Binding a surface of helices and loops that mixes acids, amides and hydrophobic side chains poses a chemical problem: nonpolar groups gain from being covered, while polar groups need new partners for any water they lose. Such a site, on a TlpA family protein disulfide reductase from Mucilaginibacter, was the target of a 117-residue nanobody. All structures and binding outcomes here were predicted by computer, and none was measured.

Target sequence: MKHDDSAPDVIAVSPMTDEFLQKQAEEKASLDALINKPAPDFILTDLAGKKWKLNGLKGKTVVLNFWFTTCPACIQEMPELNELAKSYKNASVVFLALGRNDAKEIKRFLTVHPFNYTHLQNADAVGDLYKINSFPTSMVIDPQGVIRFVQIGGRNISQQIVAAINKIDNK

Starting nanobody: EVQLVESGGGLVQPGGSLRLSCVGSGRLSDIFYMGWYRQAPGQEPEFLARIFRGGGTFYADSVKGRFTISRDLAKSTVYLQMDYLKPEDTAVYYCNAFLLKTAKDAWGQGTQVTVSS

Predicted complex (target, then binder):
């Protein structure tokens, strides 16, 4: 038997297993429901104090990453995401990292772990607005502000983001 | 279109080393990464290593420390150096490339590696 997705290596075998599976299914359904709908607008501040408004980026493809500084799975995918962002440096694609942490914490993190997206700080409220409960989560928003891709975790994430961008470009 | 041709496979004793080569031709500027997979009979393909356009590398845990991916841009070639080979490394080794404009994989024909006394 072959699977094209991976299950966690360790699954708790306790009375709470059914509740765990139910929560995962609900989160997946919640995120999938965002696809093909307008992305909720937001205003967040980058590490230099500049404000970024999502709706001000219409006309460009926007790639979001929801993360936080102590997230091991987030850290694991960063080298791949850096290569991804580098491949689009001359394109109309904007890469935004929405960190739960404040600027001081994110700046400290970046001295050890390069993550070459544009960093926006204090993103808890935006994460709630987008119903983000698992990290990392990547999204691709088209030039009309419509969400076209959402994925929890970093399994082949760069390939999947490239595919999503490619679909948008071929419209 | 990208074409990939592997070479360097063969028979080696346990503890030995081999270096695989993958020569690319065609629209190479479209490559996002090149890498290596392997497949033993009756098994699913296993990711081994990948080198991105920007030079970054990534390894599967099963081969980290024993296998090294590298490239020679002038020769359009990606290498897999395999050290401390074990019988369980016996497989067909495939070079792969992922293309930005099509979001599709290109695959080589495979080269056999056999680790046996």
């Amino acid at each position: 038997m072959k699977h094209d997705d991976s299950a966690p290596d360790v699954i708790a075998v306790s009375p709470m297993t059914d509740e765990f599976l139910q929560k995962q299914a609900e989160e997946k359904a919640s995120l999938d429901a965002l696809i093909n709908k307008p992305a909720p607008d937001f205003i967040l501040t980058d590490l230099a104090g500049k404000k970024w408004k999502l709706n001000g980026l219409k006309g460009k493809t926007v790639v979001l990453n929801f993360w936080f500084t102590t997230c091991p799975a987030c850290i694991q995918e960063m080298p791949e995401l850096n290569e991804l962002a580098k491949s689009y440096k001359n394109a109309s694609v904007v890469f935004l990292a929405l960190g739960r942490n404040d600027a001081k914490e994110i700046k400290r993190f970046l001295t050890v772990h390069p993550f070459n997206y544009t960093h926006l700080q204090n993103a808890d409220a935006v994460g709630d607005l987008y119903k983000i409960n698992s990290f990392p989560t990547s999204m691709v928003i088209d030039p009309q502000g419509v969400i076209r891709f959402v994925q929890i975790g970093g399994r082949n994430i760069s390939q999947q983001i490239v595919a999503a961008i490619n679909k948008i470009d071929n419209k | 279109e990208v074409q990939l041709v592997e070479s360097g496979g063969g028979l080696v004793q346990p503890g030995g080393s081999l270096r695989l080569s993958c020569v690319g031709s065609g629209r190479l500027s479209d490559i996002f990464y090149m890498g290596w997979y392997r497949q033993a009979p009756g098994q699913e393909p296993e990711f081994l290593a990948r080198i991105f356009r920007g030079g970054g590398t990534f390894y599967a845990d099963s081969v980290k420390g024993r296998f090294t991916i590298s490239r020679d841009l002038a020769k359009s070639t990606v290498y897999l150096q395999m050290d401390y080979l074990k019988p369980e490394d016996t497989a067909v080794y495939y070079c792969n490339a992922f293309l930005l404009k099509t979001a599709k994989d290109a695959w080589g024909q495979g080269t056999q590696v056999t680790v046996s006394s």

Residues are numbered sequentially along each chain, not by an antibody scheme. Every swap was in the nanobody, and each mutant was compared with the baseline, the best design up to that point.

The first mutant combined Arg50Leu and Phe52Val in CDR2 with Phe98Leu and Ala103Tyr in CDR3, and was computed to be strongly unfavorable. Phe52 had rested on the target's Glu80 and Glu83, Phe98 on Gln159 and Val162, and Ala103 on Val162 and Ala163, while Arg50 had only grazed Asn156. No reliable binding arrangement emerged. Shrinking two rings and enlarging an alanine may have spoiled the fit, but the effects could not be separated.

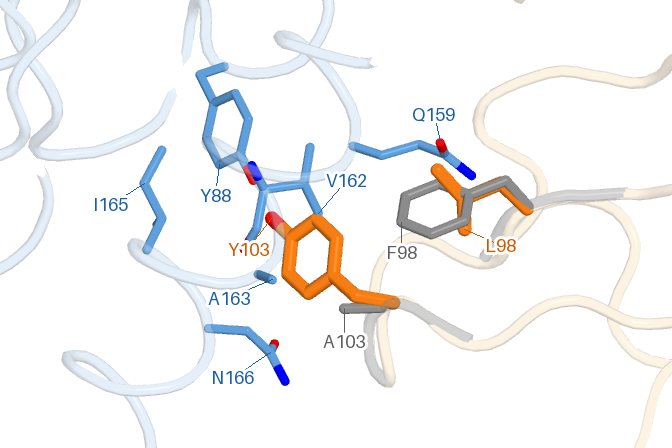
Ala103Tyr and Phe98Leu overlaid on the earlier pose near Gln159, Val162 and Ala163, with old side chains gray, new ones orange and target residues blue. Throughout, dashed lines are the polar contacts of just the one model drawn; some don't hold up in repeat predictions, and the text doesn't count them.

Arg53Met, Gly54Arg, Phe98Gly and Ala103Asn together were also computed to be very unfavorable. Arg53 had had little contact to lose, but the backbone of Gly54 had hydrogen-bonded to the target's Glu83. The mutant could not be placed with confidence. Glycine allows turns that other residues resist, so the loop may have been strained, and removing the Phe98 ring probably left a gap.

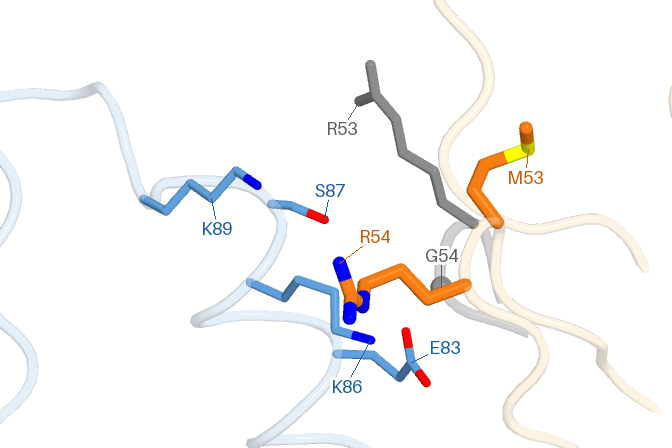
Gly54Arg and Arg53Met overlaid on the earlier pose near the target's Glu83, Lys86 and Ser87.

A mutant carrying Phe32Lys, Gly55Ser, Gly56Gln and Phe98Lys was computed to be highly unfavorable. In CDR1, Phe32 had lain against the target's Glu83, Leu84, Ser87, Ser158 and Val162. Gly55 had brushed Glu83, and Gly56 had made a backbone hydrogen bond to it. The new complex was uncertain, plausibly because two charged lysines replaced the rings covering hydrophobic Val162.

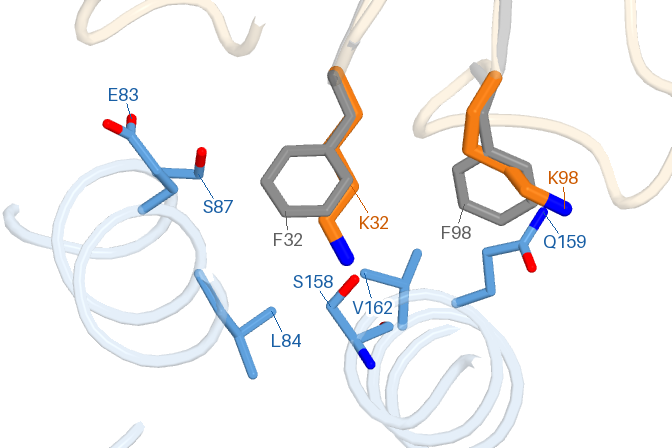
Phe32Lys and Phe98Lys overlaid on the earlier pose near the target's Leu84, Gln159 and Val162.

Gly56Leu alone was computed to be favorable. Leucine kept the backbone hydrogen bond to the target's Glu83 and added packing against Pro79, Glu80 and Glu83, while the nanobody shifted its pose. The gain probably came from covering the proline ring and the methylene groups of the glutamates, since even acidic residues offer some nonpolar surface. This mutant became the baseline.

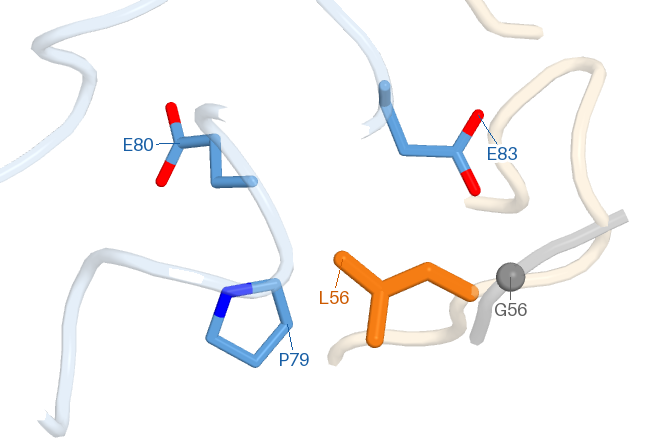
Gly56Leu beside the target's Pro79, Glu80 and Glu83.

The combination of Phe32Tyr, Tyr33Arg, Lys101Tyr and Ala103Val was computed to be strongly unfavorable. Tyr33 had hydrogen-bonded to the target's Gln159, the Lys101 backbone had bonded to Asn166, and Ala103 had sat against Ala163 and Asn166. No dependable pose remained. A hydroxyl added to the well-surrounded ring at 32, or branching at 103, could have interfered, though neither was tested alone.

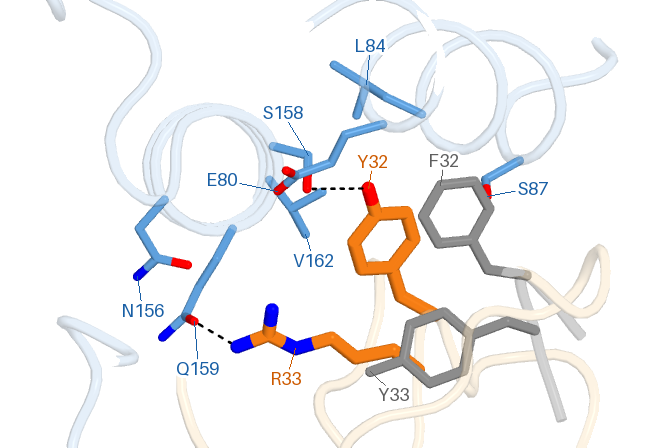
Phe32Tyr and Tyr33Arg near the target's Leu84, Ser87, Gln159 and Val162.

Leu100Ile, in CDR3, was computed to be neutral. Leucine had touched the target's Ser87, Tyr88 and Val162, and isoleucine retained the latter two. The isomers apparently covered this largely hydrophobic patch about equally well, and the baseline stood.

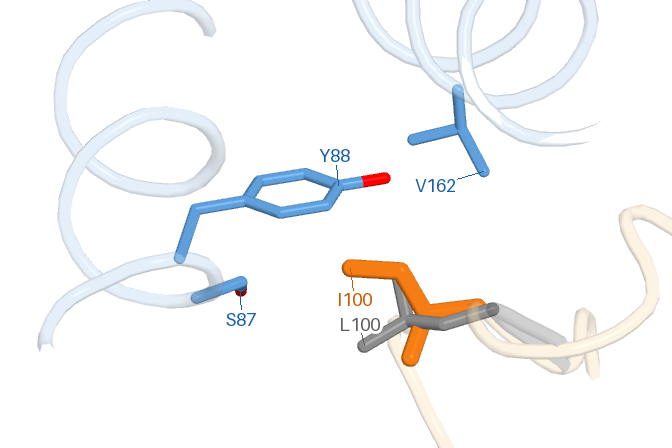
Leu100Ile against the target's Ser87, Tyr88 and Val162.

Lys101Ala likewise made no appreciable computed difference and was not kept. The hydrogen bond to the target's Asn166 came from the main chain, so alanine preserved it. The lysine's length and charge seemed to contribute little.

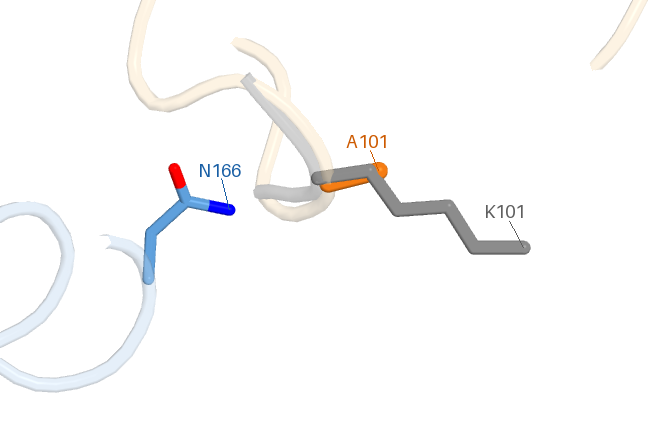
Lys101Ala beside the target's Asn166.

Leu28Ile, Tyr33Leu, Arg53Ser and Leu100Ile, made together, were computed to be favorable. Position 28 had no steady contact before or after, position 53 stayed at the fringe, and Ile100 covered the same residues as leucine had. Leu33 packed against the target's Gln159 where tyrosine had hydrogen-bonded to it, and the nanobody's Arg50 gained a hydrogen bond to that glutamine. The smaller residue may have let arginine in, although no swap could be credited individually. All four entered the baseline.

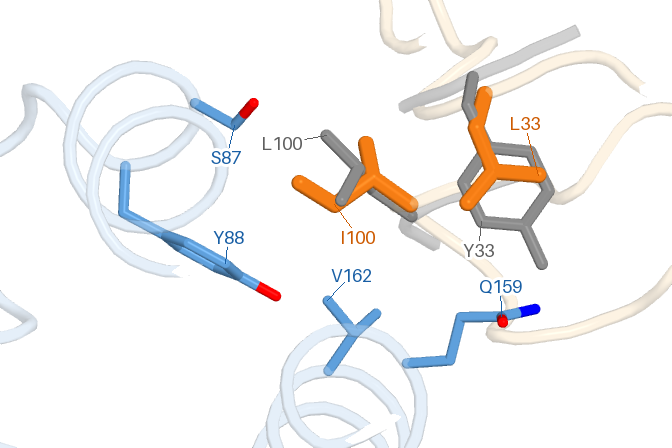
Leu100Ile and Tyr33Leu with the target's Ser87, Tyr88, Gln159 and Val162.

Phe32Ile, Phe52Asn, Gly55Tyr and Leu56Lys were jointly computed to be very unfavorable. Residues 32, 52 and 56 had all packed around the target's Glu83, with Gly55 at its edge, and the mutant found no convincing pose. Lysine might seem suited to nearby glutamates, but any attraction apparently failed to offset the other changes, which included the loss of two aromatic rings.

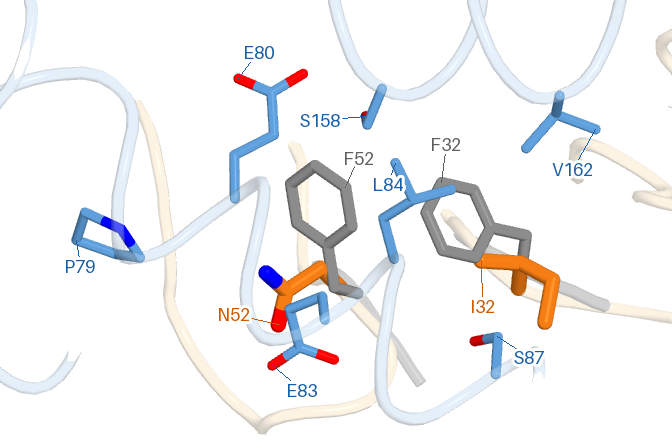
Phe32Ile and Phe52Asn overlaid on the earlier pose near the target's Glu80, Glu83 and Leu84.

Ala103Tyr on its own was computed to be strongly unfavorable. The alanine had nestled against the target's Val162, Ala163 and Asn166, whereas the tyrosine mutant could not be reliably positioned. CDR3 probably approached this helix too closely to admit a ring. The same swap might therefore have been enough to defeat the first mutant.

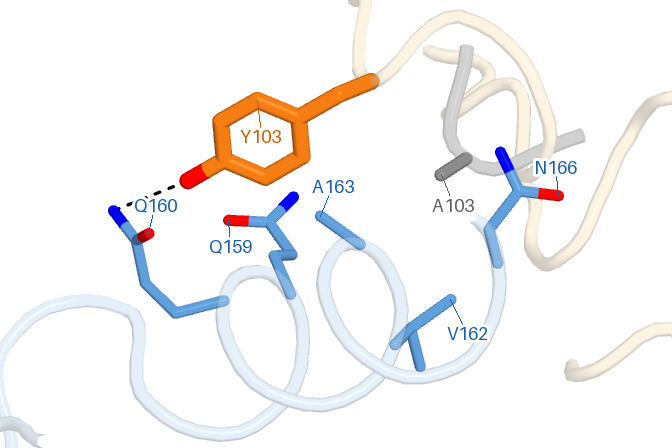
Ala103Tyr near the target's Val162, Ala163 and Asn166.

A mutant with Leu33Tyr, Ser53Arg, Leu56Val and Phe58Ile was computed to be about level with the baseline, which was retained. Tyr33 recovered its hydrogen bond to the target's Gln159 and Arg50 lost its own, suggesting that the two competed. Arg53 stayed peripheral. Val56 still touched Pro79 and Glu83 but lacked leucine's Glu80 contact and backbone bond, while Ile58 lay on Glu80 as phenylalanine had. Ile100 also lost Ser87. The contacts did not explain why these losses cost so little.

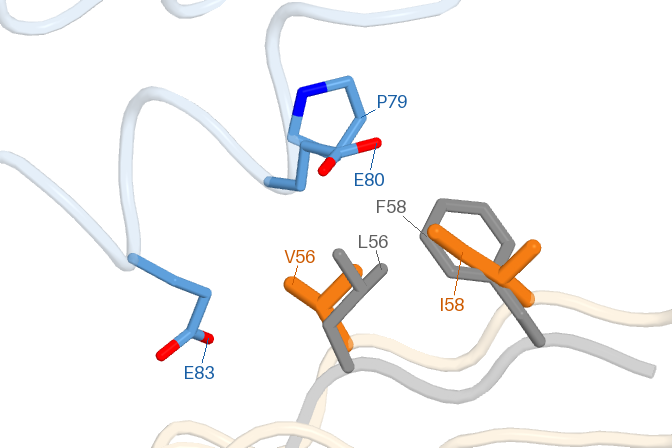
Leu56Val and Phe58Ile near the target's Pro79, Glu80 and Glu83.

Ile100Leu was computed to be neutral and was not adopted. Both residues packed against the target's Ser87, Tyr88 and Val162. This agreed with the earlier exchange and suggested that isoleucine had not driven the gain when it entered the baseline.

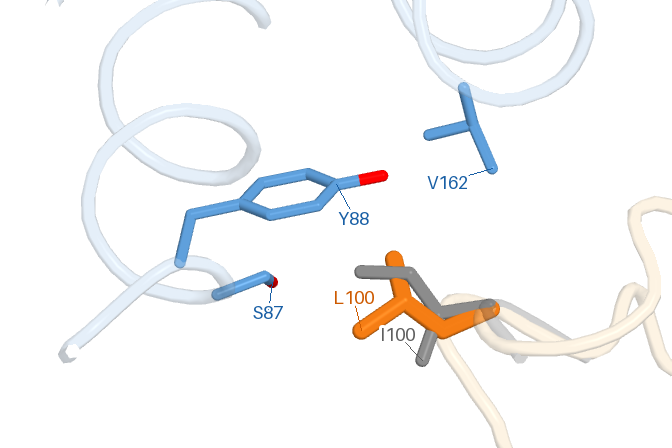
Ile100Leu against the target's Ser87, Tyr88 and Val162.

Leu33Ser, Arg50Tyr, Gly54Ala and Phe58Val together were computed to be highly unfavorable. Arg50 had hydrogen-bonded to the target's Asn156 and Gln159, which Tyr50 merely skimmed. Ser33 replaced packing on Gln159 with a hydrogen bond, and Ala54 kept the backbone bond to Glu83. Val58 left Glu80 and only grazed Arg155, and Ile100 lost Ser87. Removing arginine's hydrogen bonds was a plausible cause, though not an isolated one.

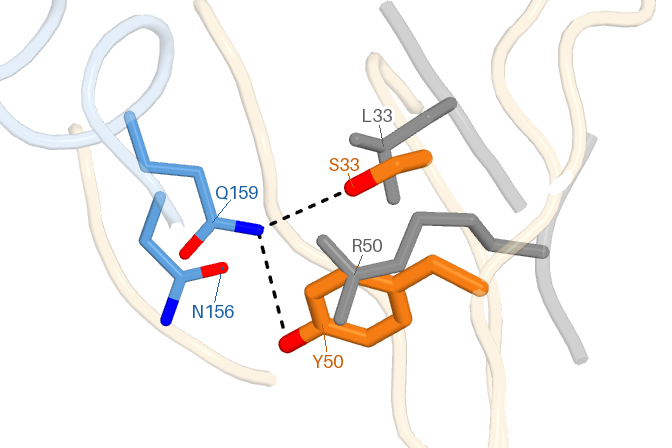
Arg50Tyr and Leu33Ser near the target's Asn156 and Gln159.

The set Leu33Phe, Leu56Phe, Ile100Phe and Ala103Pro was computed to be very unfavorable. The three phenylalanines kept their predecessors' contacts, and new backbone hydrogen bonds even linked Phe100 to the target's Asn166 and Gly55 to Glu83. Pro103, however, lost the alanine's hold on Val162, Ala163 and Asn166. Proline's rigid backbone may have reshaped CDR3, although crowding by the larger rings could also have contributed.

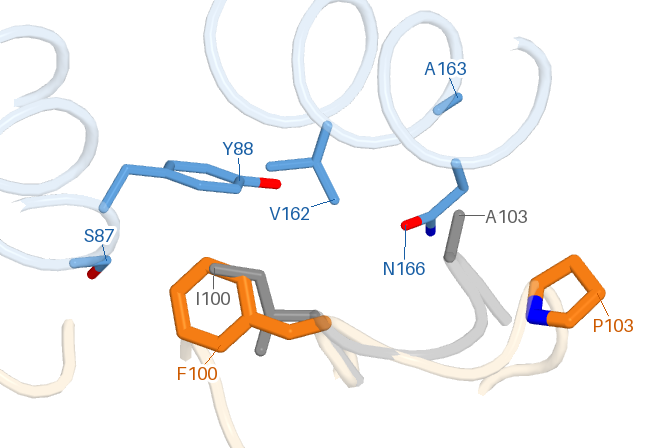
Ile100Phe and Ala103Pro near the target's Tyr88, Val162, Ala163 and Asn166.

Ser53Val left the computed binding essentially unchanged, and serine stayed. Both side chains made only glancing contact with the target's Glu83 and Ser87, so a more hydrophobic residue presumably had little to bury.

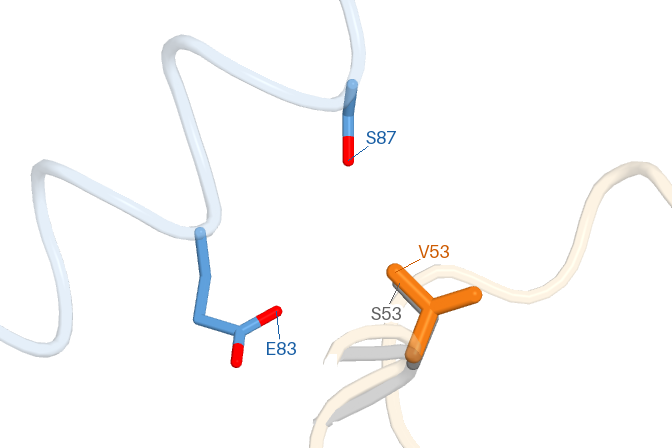
Ser53Val near the target's Glu83 and Ser87.

Phe58Thr, in CDR2, was computed to be favorable. Phenylalanine had packed on the target's Glu80, while threonine made no steady contact at all. Instead, the nanobody's Arg50 formed a salt bridge with Glu80. The ring had probably obstructed this pairing, so a smaller, polar neighbor gave the carboxylate access to a better partner. Thr58 joined the baseline.

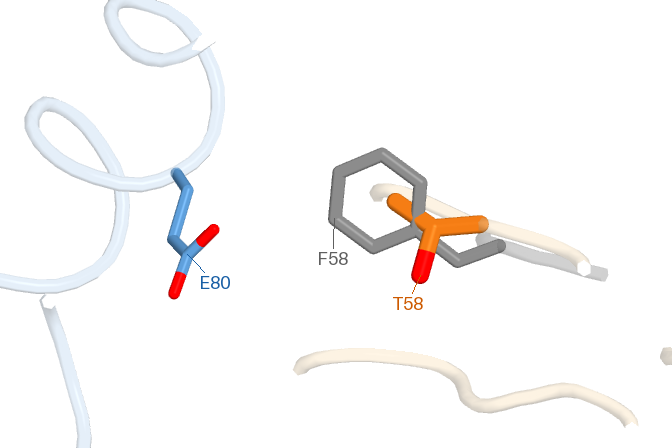
Phe58Thr beside the target's Glu80.

Ile100Tyr was computed to be unfavorable and was discarded. Tyrosine kept contact with the target's Tyr88 and Val162 but not Ser87, and the nanobody's Ala103 lost Val162. Because the neutral Leu100Ile swap had also given up Ser87, the likelier cause was that the bulky ring displaced the neighboring part of CDR3.

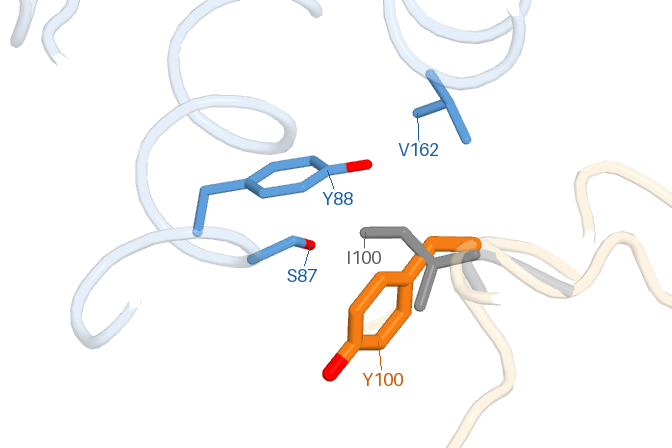
Ile100Tyr near the target's Ser87, Tyr88 and Val162, with the earlier binder overlaid on the new pose.

The best design overall carried Leu28Ile, Tyr33Leu, Arg53Ser, Gly56Leu, Phe58Thr and Leu100Ile. It was computed to be far more favorable than the starting nanobody, with a confidently predicted interface.

Final nanobody: EVQLVESGGGLVQPGGSLRLSCVGSGRISDIFLMGWYRQAPGQEPEFLARIFSGGLTTYADSVKGRFTISRDLAKSTVYLQMDYLKPEDTAVYYCNAFLIKTAKDAWGQGTQVTVSS

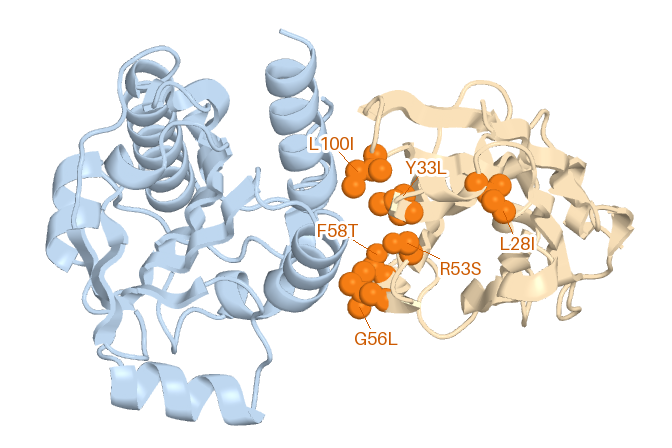
The whole final complex, with the target pale blue, the nanobody pale orange and the changed side chains as orange spheres.

For this target, the predictions favored nonpolar cover on the helices. The nanobody's Phe32, Phe98 and Ile100 gathered around the target's Val162, while Phe52 and Leu56 covered the Glu80 and Glu83 region. Position 100 suited leucine or isoleucine, position 56 preferred leucine to glycine, and position 103 appeared to need a residue as small as alanine. The three phenylalanines seemed worth keeping, although they were only ever replaced alongside other swaps.

Among polar contacts, the predictions favored Arg50, which reached the target's Glu80, Asn156, Gln159 and the backbone of Arg155, a residue also touched by framework Phe47. Leucine at 33 and threonine at 58 appeared to leave that arginine room. Backbone hydrogen bonds ran from nanobody positions 54 and 56 to Glu83 and from 101 to Asn166, and the side chains at 53 and 101 tolerated change. The clearest things to avoid were tyrosine at 103 or 100 and phenylalanine at 58, where bulk seemed to disrupt better contacts nearby.